Designing a minibinder for an MmcQ/YjbR family protein

The target was an MmcQ/YjbR family DNA-binding protein from Ornithobacterium rhinotracheale.

Target sequence: MHIDQVRDLCLKLPFAEESMPFGENFLVFKIGGKMFALLFLTPGRRWINLKAEPSDVLKLKEEFATVMPAYHMNKKHWISVNFEEISPRDLADWVQQSYDLVKAKLPLKIRKNLI

Starting binder sequence: DEEEEDELFSREEIARHIRYIIRNDDDYDLKELAKSAARYFDSAEELAEVVRDLLDSDTAREIVELYRRAKRQ

Modelled complex:
Amino acid sequence: MHIDQVRDLCLKLPFAEESMPFGENFLVFKIGGKMFALLFLTPGRRWINLKAEPSDVLKLKEEFATVMPAYHMNKKHWISVNFEEISPRDLADWVQQSYDLVKAKLPLKIRKNLI
Amino acid sequence: DEEEEDELFSREEIARHIRYIIRNDDDYDLKELAKSAARYFDSAEELAEVVRDLLDSDTAREIVELYRRAKRQ
């Protein structure tokens, strides 16, 4: 999957917001003020960081050679995946799951406004 | 893997990343942030300044101690 398609996967999710808070080499996607995806724009680095349940983090790293610990993030809760080396269906599922996980943990007051 | 982490970020980017993670990720790991800082920063004072307005006094002391442990390794 190409980087433009990956960006669109993240942005099509309801109320998703995109920003570049720490430089031109990173796109961050948030829901309700909390990050669910970090997309690397550095040439030669085709990675996206996604949140998952800790048990799923372990399973995904075991099952997929392209799934690695997320750099500079809580490796118990975050994975890094090469989006050019994974099926579009798997990537879309993992983006959706990250979004859902982060959205579900938002305070009810905030979450009710994202309907 | 550690060497690949160092290739991904500049020093300025890691400082902004640490601040952004504290603000925007409810599942951040204080030890991971301290290790990241230890690879890029030259002093605990630099880390303390980066997080000063984001962490309470006890947590700020903890991340600095974790930084110092990571530097000694």

All structures and effects on binding described here were computed, and none was tested in an experiment.

Step 1. The replacements E13N and D27W were predicted to be severely damaging, so the starting binder remained the template, the best design so far. Binder D27 had formed salt bridges with target K51 and K105, while E13, in the binder's first helix, had hydrogen-bonded to target N25. The variant could not be placed reliably on the target. A bulky, neutral tryptophan probably suited the two lysines poorly, though E13N may have contributed.

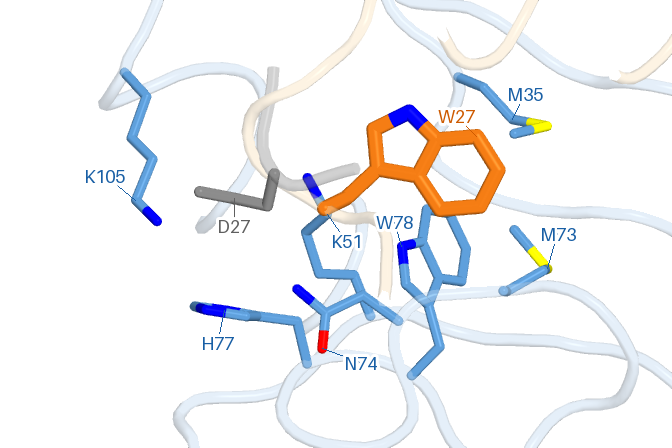
D27W, overlaid on the earlier pose near target K51, H77 and K105, with the old side chain gray, the new one orange and target residues blue. Only one of the repeated predictions is pictured each time, with dashes for its possible hydrogen bonds; a bond that most other predictions lack is treated as absent in the text.

Step 2. Together, E7Y, L8W and E32I were predicted to be damaging and were dropped. In the binder's N-terminal loop, L8 had nestled against target F40, R45, W47 and Y71. Tryptophan reached only target T42 and R45, perhaps being too large for that aromatic patch. Binder Y7 gave up a salt bridge to target R45, and binder I32 gave up one to target K75 while gaining contact with H72.

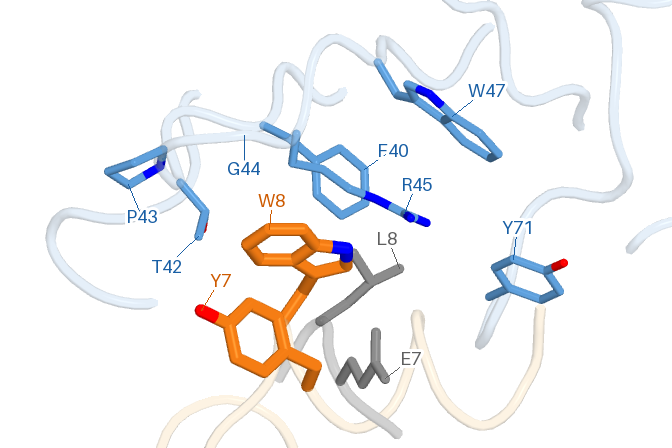
L8W and E7Y beside target F40, T42, R45, W47 and Y71.

Step 3. L8I, H17F and N24F were predicted to be strongly advantageous, and this variant became the template. Binder I8 kept leucine's partners and added target F26 and H72. In the first helix, F17 traded a hydrogen bond to the target H72 backbone for packing against H72 and M73. Binder F24 kept its backbone bond to target M35 and lay against K30 and M35. Broader nonpolar contact plausibly helped, though the replacements were not tested separately.

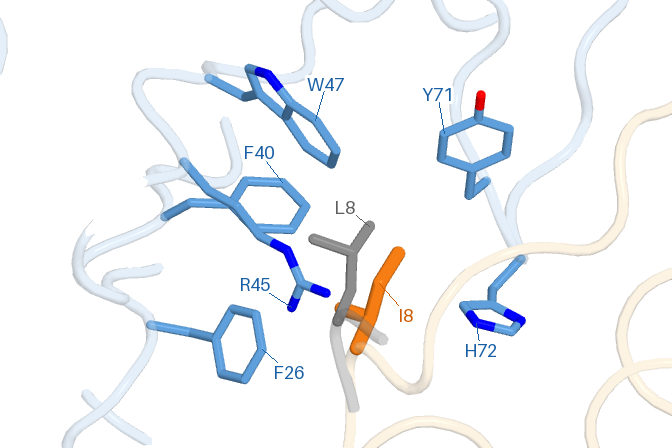
L8I among target F26, F40, R45, W47, Y71 and H72.

Step 4. The prediction for E2L, F17R and R23K was severely damaging, and the template stood. Binder position 2 had no stable contact either way, and K23 preserved the backbone hydrogen bond to target K34. Binder R17 still met target F22 and H72 but lost M73, while binder I8 lost target F26, F40 and R45. Putting a charge at the largely nonpolar position 17 seemed the likeliest cause.

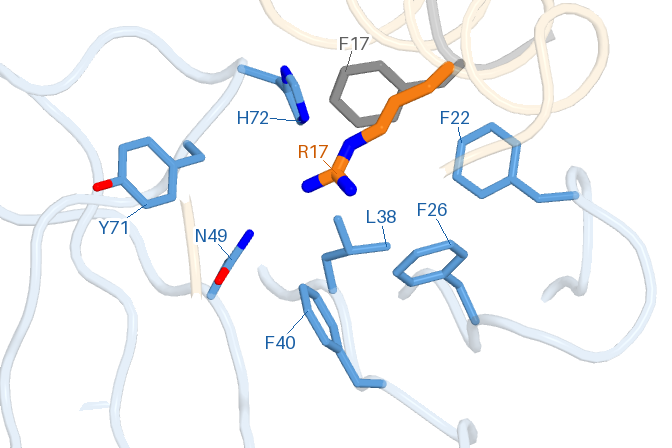
F17R with target F22, L38 and H72.

Step 5. Combining F9N, D25W and D29Y was predicted to be highly damaging, and none was kept. The variant had no reliable bound arrangement. In the template, binder F9 had rested on target F26 and H72, binder D29 on target N74, and binder D25 had made a salt bridge to target K51 and a hydrogen bond to W78. Tryptophan could not supply that charge, and two large rings may have crowded the loop.

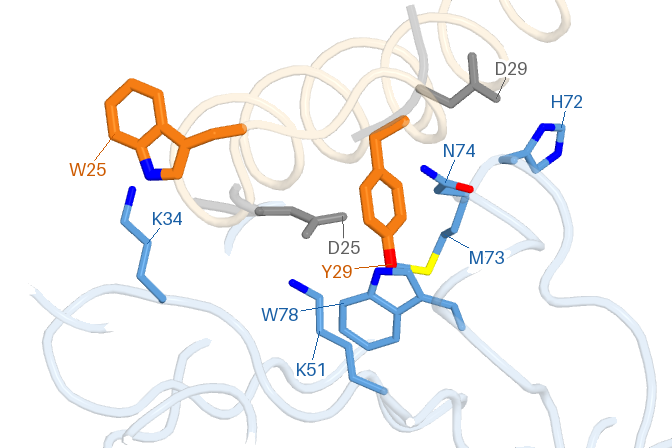
D25W and D29Y, overlaid on the earlier pose near target K51, N74 and W78.

Step 6. Y20F, F24N and D27N were set aside after being predicted to be severely damaging. Without its hydroxyl, binder residue 20 kept its packing but lost hydrogen bonds to target S19 and K30. Binder N24 retained only the backbone bond to target M35. Binder N27 could hydrogen-bond to target K51, but the salt bridges to K51 and K105 disappeared, suggesting that aspartate's shape was insufficient without its charge.

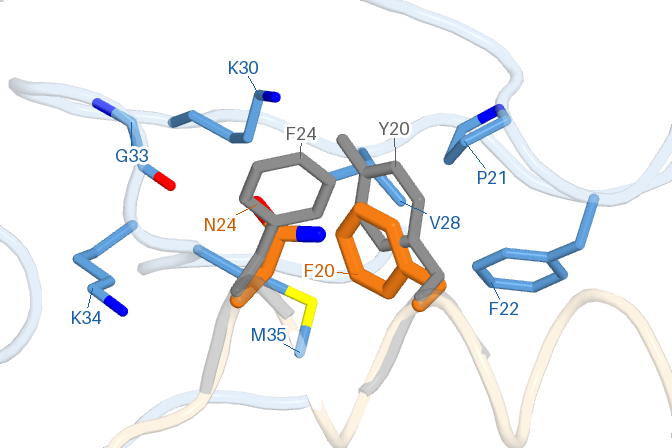
Y20F and F24N near target P21, F22, V28, K30 and M35.

Step 7. The pair I14M and E32V was predicted to be advantageous and entered the template. Binder M14 reached target H72, where the shorter isoleucine had made no lasting contact. In the second helix, V32 gave up the salt bridge to target K75 but touched H72 as well as M73. Better enclosure of target H72 may explain the gain. Isoleucine at position 32 had made the same contacts in step 2, hinting that its companions caused that loss.

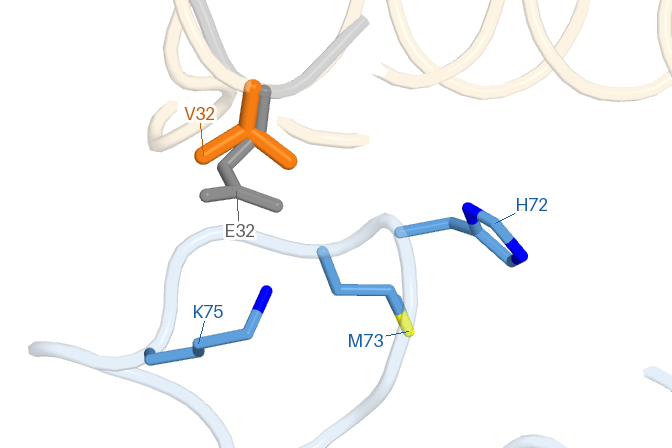
E32V alongside target H72, M73 and K75.

Step 8. E7K and F24N were predicted to be tolerated, with no gain to change the template. Both binder positions kept their backbone hydrogen bonds, to target R45 and M35 respectively, which may explain their tolerance of different side chains. Binder N24 exchanged packing on target K30 for a bond to the G33 backbone, and binder Y20 lost its hydrogen bond to target K30. In hindsight, F24N was unlikely to be the main problem in step 6.

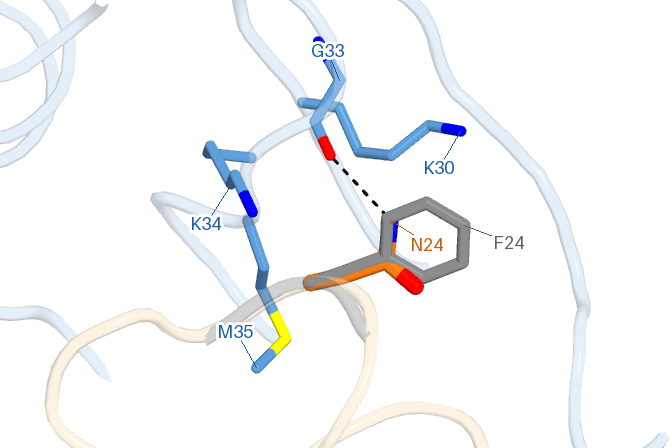
F24N next to target K30, G33, K34 and M35.

Step 9. Introducing Y20V and D29Y was predicted to be very damaging, so neither went forward. Binder Y20 had spread across target P21, F22, V28, K30 and M35, whereas valine reached only F22 and V28 and offered no hydroxyl to K30. It was probably too small to cover this surface. Binder Y29 merely grazed target N74, so it could have shared the blame.

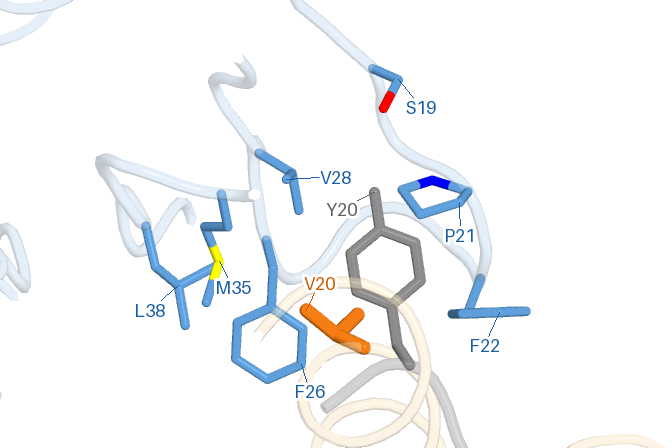
Y20V facing target P21, F22, V28 and M35.

Step 10. With E5A, D6P and E49R, the predicted effect was advantageous, and all three joined the template. Binder A5 stayed against target Y71, and P6 now packed there too. Nearby, binder E2 gained a salt bridge to target K75 and a hydrogen bond to the H72 backbone. Proline restricts backbone motion and may have steadied the N-terminal loop. Binder R49, in the third helix, made no stable target contact, so contacts could not explain any role it had.

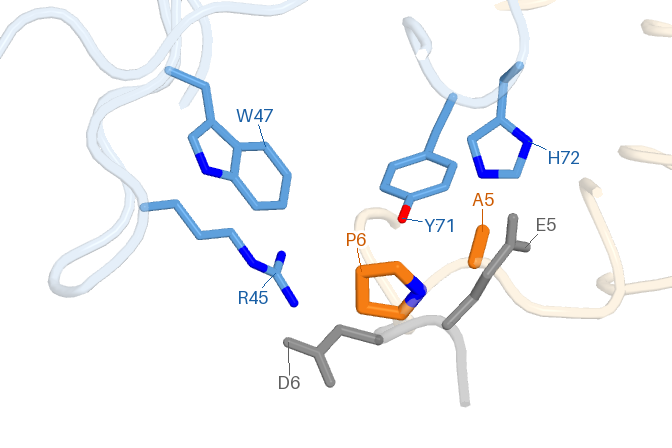
E5A and D6P near target R45, W47, Y71 and H72.

Step 11. E2V, D27N and D29E were predicted to be severely damaging and were discarded. Binder V2 lost glutamate's links to target H72 and K75. Binder N27 held no stable contact where aspartate had engaged target K51, N74, H77 and K105, and binder E29 only brushed target N74. Removing acids from two lysine-facing sites offered a reasonable explanation.

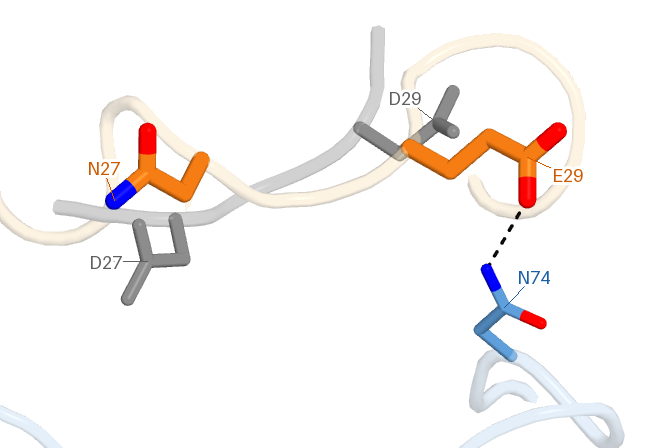
D27N and D29E near target N74, with the old binder overlaid on the new pose.

Step 12. The set D1G, E13Q and E65R was predicted to be neutral, leaving the template unchanged. Binder position 1 only skimmed the target before and after, and position 65, in the fourth helix, had no lasting contact. Binder Q13 packed against target F22 and hydrogen-bonded to the backbones of F22 and E24, yet these additions brought no net gain.

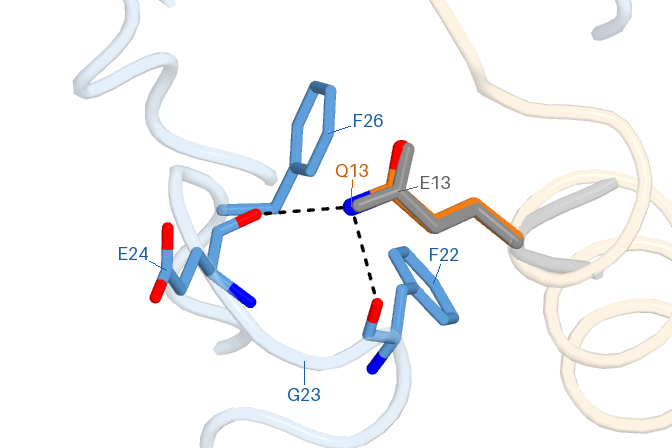
E13Q beside target F22, G23, E24 and F26.

Step 13. A5E with S36L was predicted to be damaging and was not retained. In the second helix, L36 still touched target H72 but could not form serine's hydrogen bond to it. Binder E5 stayed on target Y71, while binder I8 shifted from target W47 and Y71 toward R45. Either the missing hydroxyl or the rearranged loop could have been responsible.

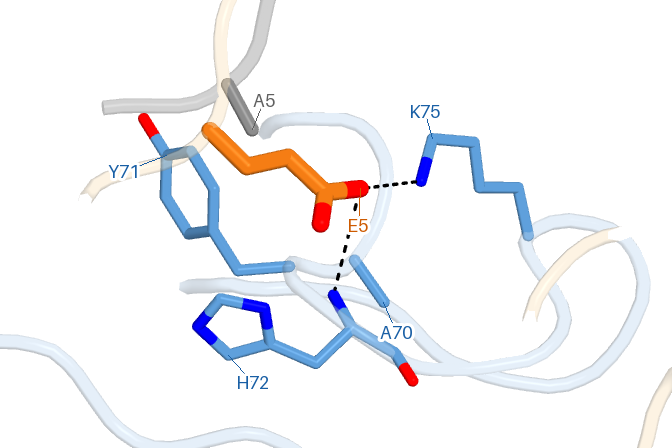
A5E with target A70, Y71, H72 and K75.

Step 14. E2D, E13Q and K71A were predicted to be tolerated, and the template stayed as it was. Although shorter than glutamate, binder D2 kept the salt bridge to target K75 and the bond to the H72 backbone, suggesting that either acid could serve. Binder Q13 repeated its contacts from step 12, again without overall benefit. Binder position 71 had no stable target contact with either side chain.

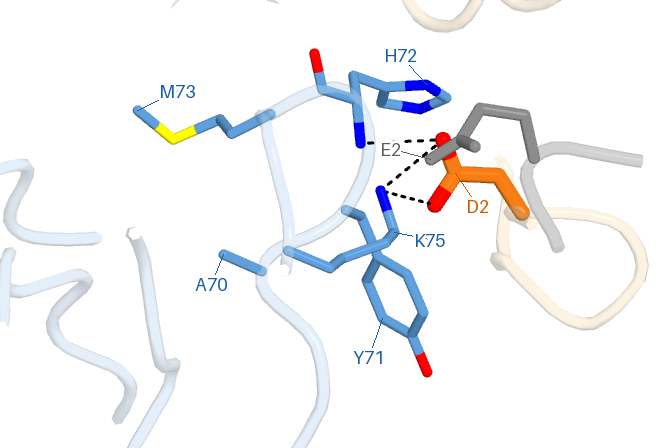
E2D near target Y71, H72 and K75.

Step 15. For D1G, E2D and A70T, the prediction was neutral, and none was adopted. Binder D2 again preserved the links to target H72 and K75 and also leaned on Y71. Binder G1 scarcely met the target, and T70, in the fourth helix, made no lasting contact. The result fitted an essentially undisturbed interface.

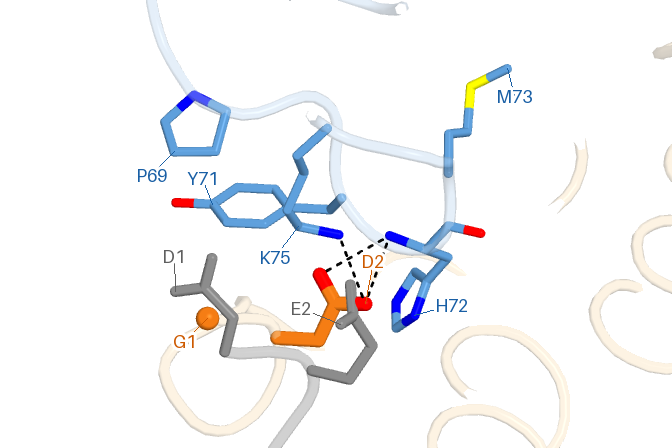
E2D and D1G beside target P69, Y71, H72 and K75.

Step 16. D29T and S36Y were predicted to be highly damaging and were left out. Binder T29 lost contact with target N74, and binder Y36 lay against target H72 without serine's hydrogen bond. Farther away, binder I8 lost target F26 and W47. As in step 13, a larger residue at position 36 may have fitted poorly, although its effect was never isolated.

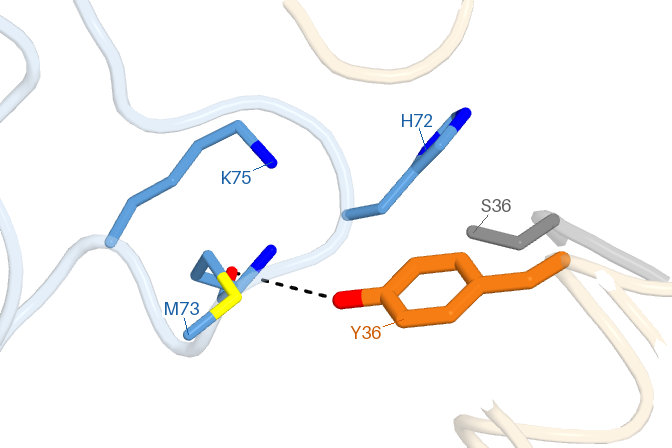
S36Y next to target H72, M73 and K75.

Step 17. The combination of E2D, A5E and F17H was predicted to be severely damaging, so the template held. Binder E5 took over the links to target H72 and K75, leaving binder D2 without a stable partner. Binder H17 still touched target F22 and H72 and even added a hydrogen bond, so its contacts did not explain the size of the loss. Since E2D had been tolerated, and step 3 had gained with H17F, a preference for nonpolar phenylalanine was plausible.

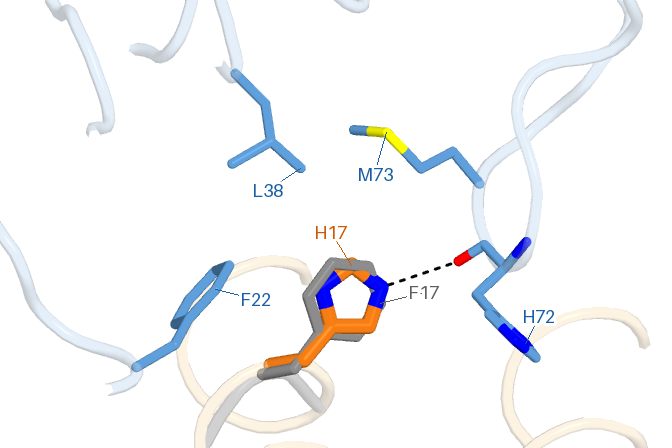
F17H among target F22, L38, H72 and M73.

Step 18. D1G, P6E and Y28P were predicted to be very damaging and were not carried forward. Binder E6 lost proline's packing on target Y71, and binder E2 let go of target H72 and K75, undoing contacts gained in step 10. This fitted the idea that P6 organized the N-terminal loop. Binder position 28 only grazed target N74 either way, but proline there may have strained the neighboring acidic loop.

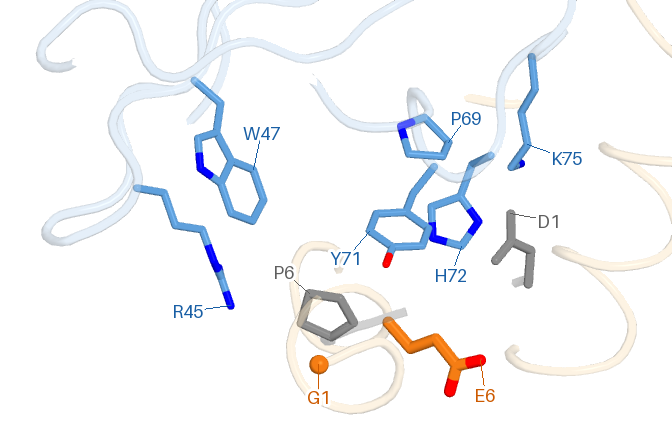
P6E and D1G near target P69, Y71, H72 and K75.

Step 19. The replacements F9I, F24G and D27E were predicted to be severely damaging, and the template was kept. Binder I9 lost the ring's contacts with target F26 and H72, while binder I8 lost target F40 and W47. Binder G24 lacked the backbone bond to target M35 that both asparagine and phenylalanine had made, perhaps because glycine loosened the helix end. Binder E27 retained the salt bridges to target K51 and K105, making it the least obvious cause.

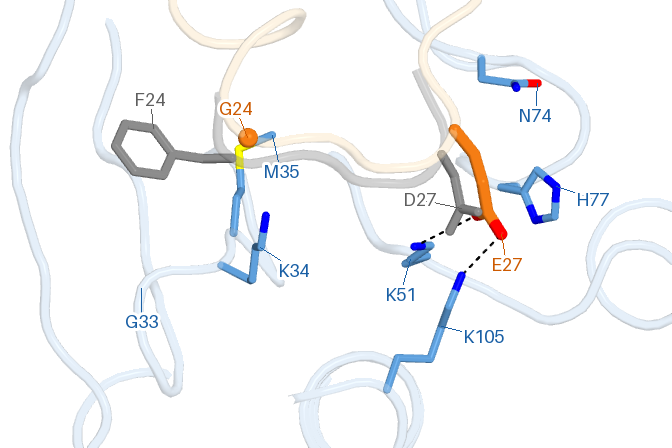
D27E and F24G with target K34, M35, K51, H77 and K105.

The best design overall was the template from step 10, which was predicted to be a large improvement on the start. It carried E5A, D6P, L8I, I14M, H17F, N24F, E32V and E49R.

Final binder sequence: DEEEAPEIFSREEMARFIRYIIRFDDDYDLKVLAKSAARYFDSAEELARVVRDLLDSDTAREIVELYRRAKRQ

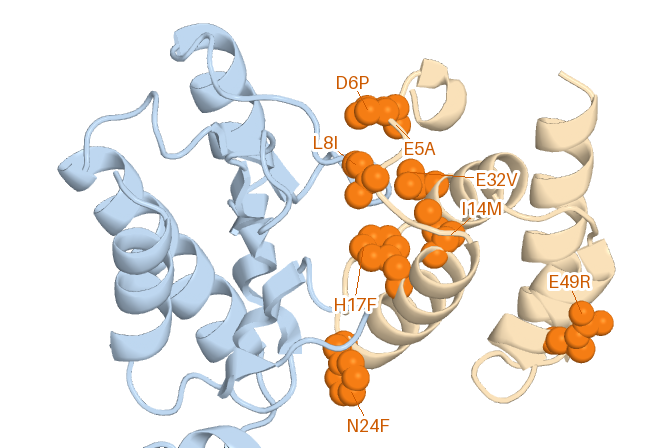
The final complex, with the target pale blue, the binder pale orange and side chains that differ from the start as orange spheres.

The predictions favored a binder that paired acids with the target's lysines and covered its aromatic surfaces with nonpolar side chains, although every step combined replacements and individual preferences remained inferences. In the loop after the first helix, binder D25, D26 and D27 engaged the target lysines K34, K51 and K105. Either acid at binder position 2 could reach target K75.

For packing, the predictions favored binder I8 against target F26, F40, W47 and Y71, with aromatic binder residues F9, F17 and Y20 covering the surface around target F22, F26 and H72. Binder A5 and P6 rested on target Y71, while nonpolar M14 and V32 and the small, polar S36 surrounded target H72. Binder position 24 accepted phenylalanine or asparagine, both of which kept the backbone bond to target M35.

The predictions disfavored variants that removed the charge at binder position 25 or 27, replaced D29 or P6, put a polar or charged residue at 17, lost the ring at 9 or 20, added bulk at 8 or 36, or placed glycine at 24.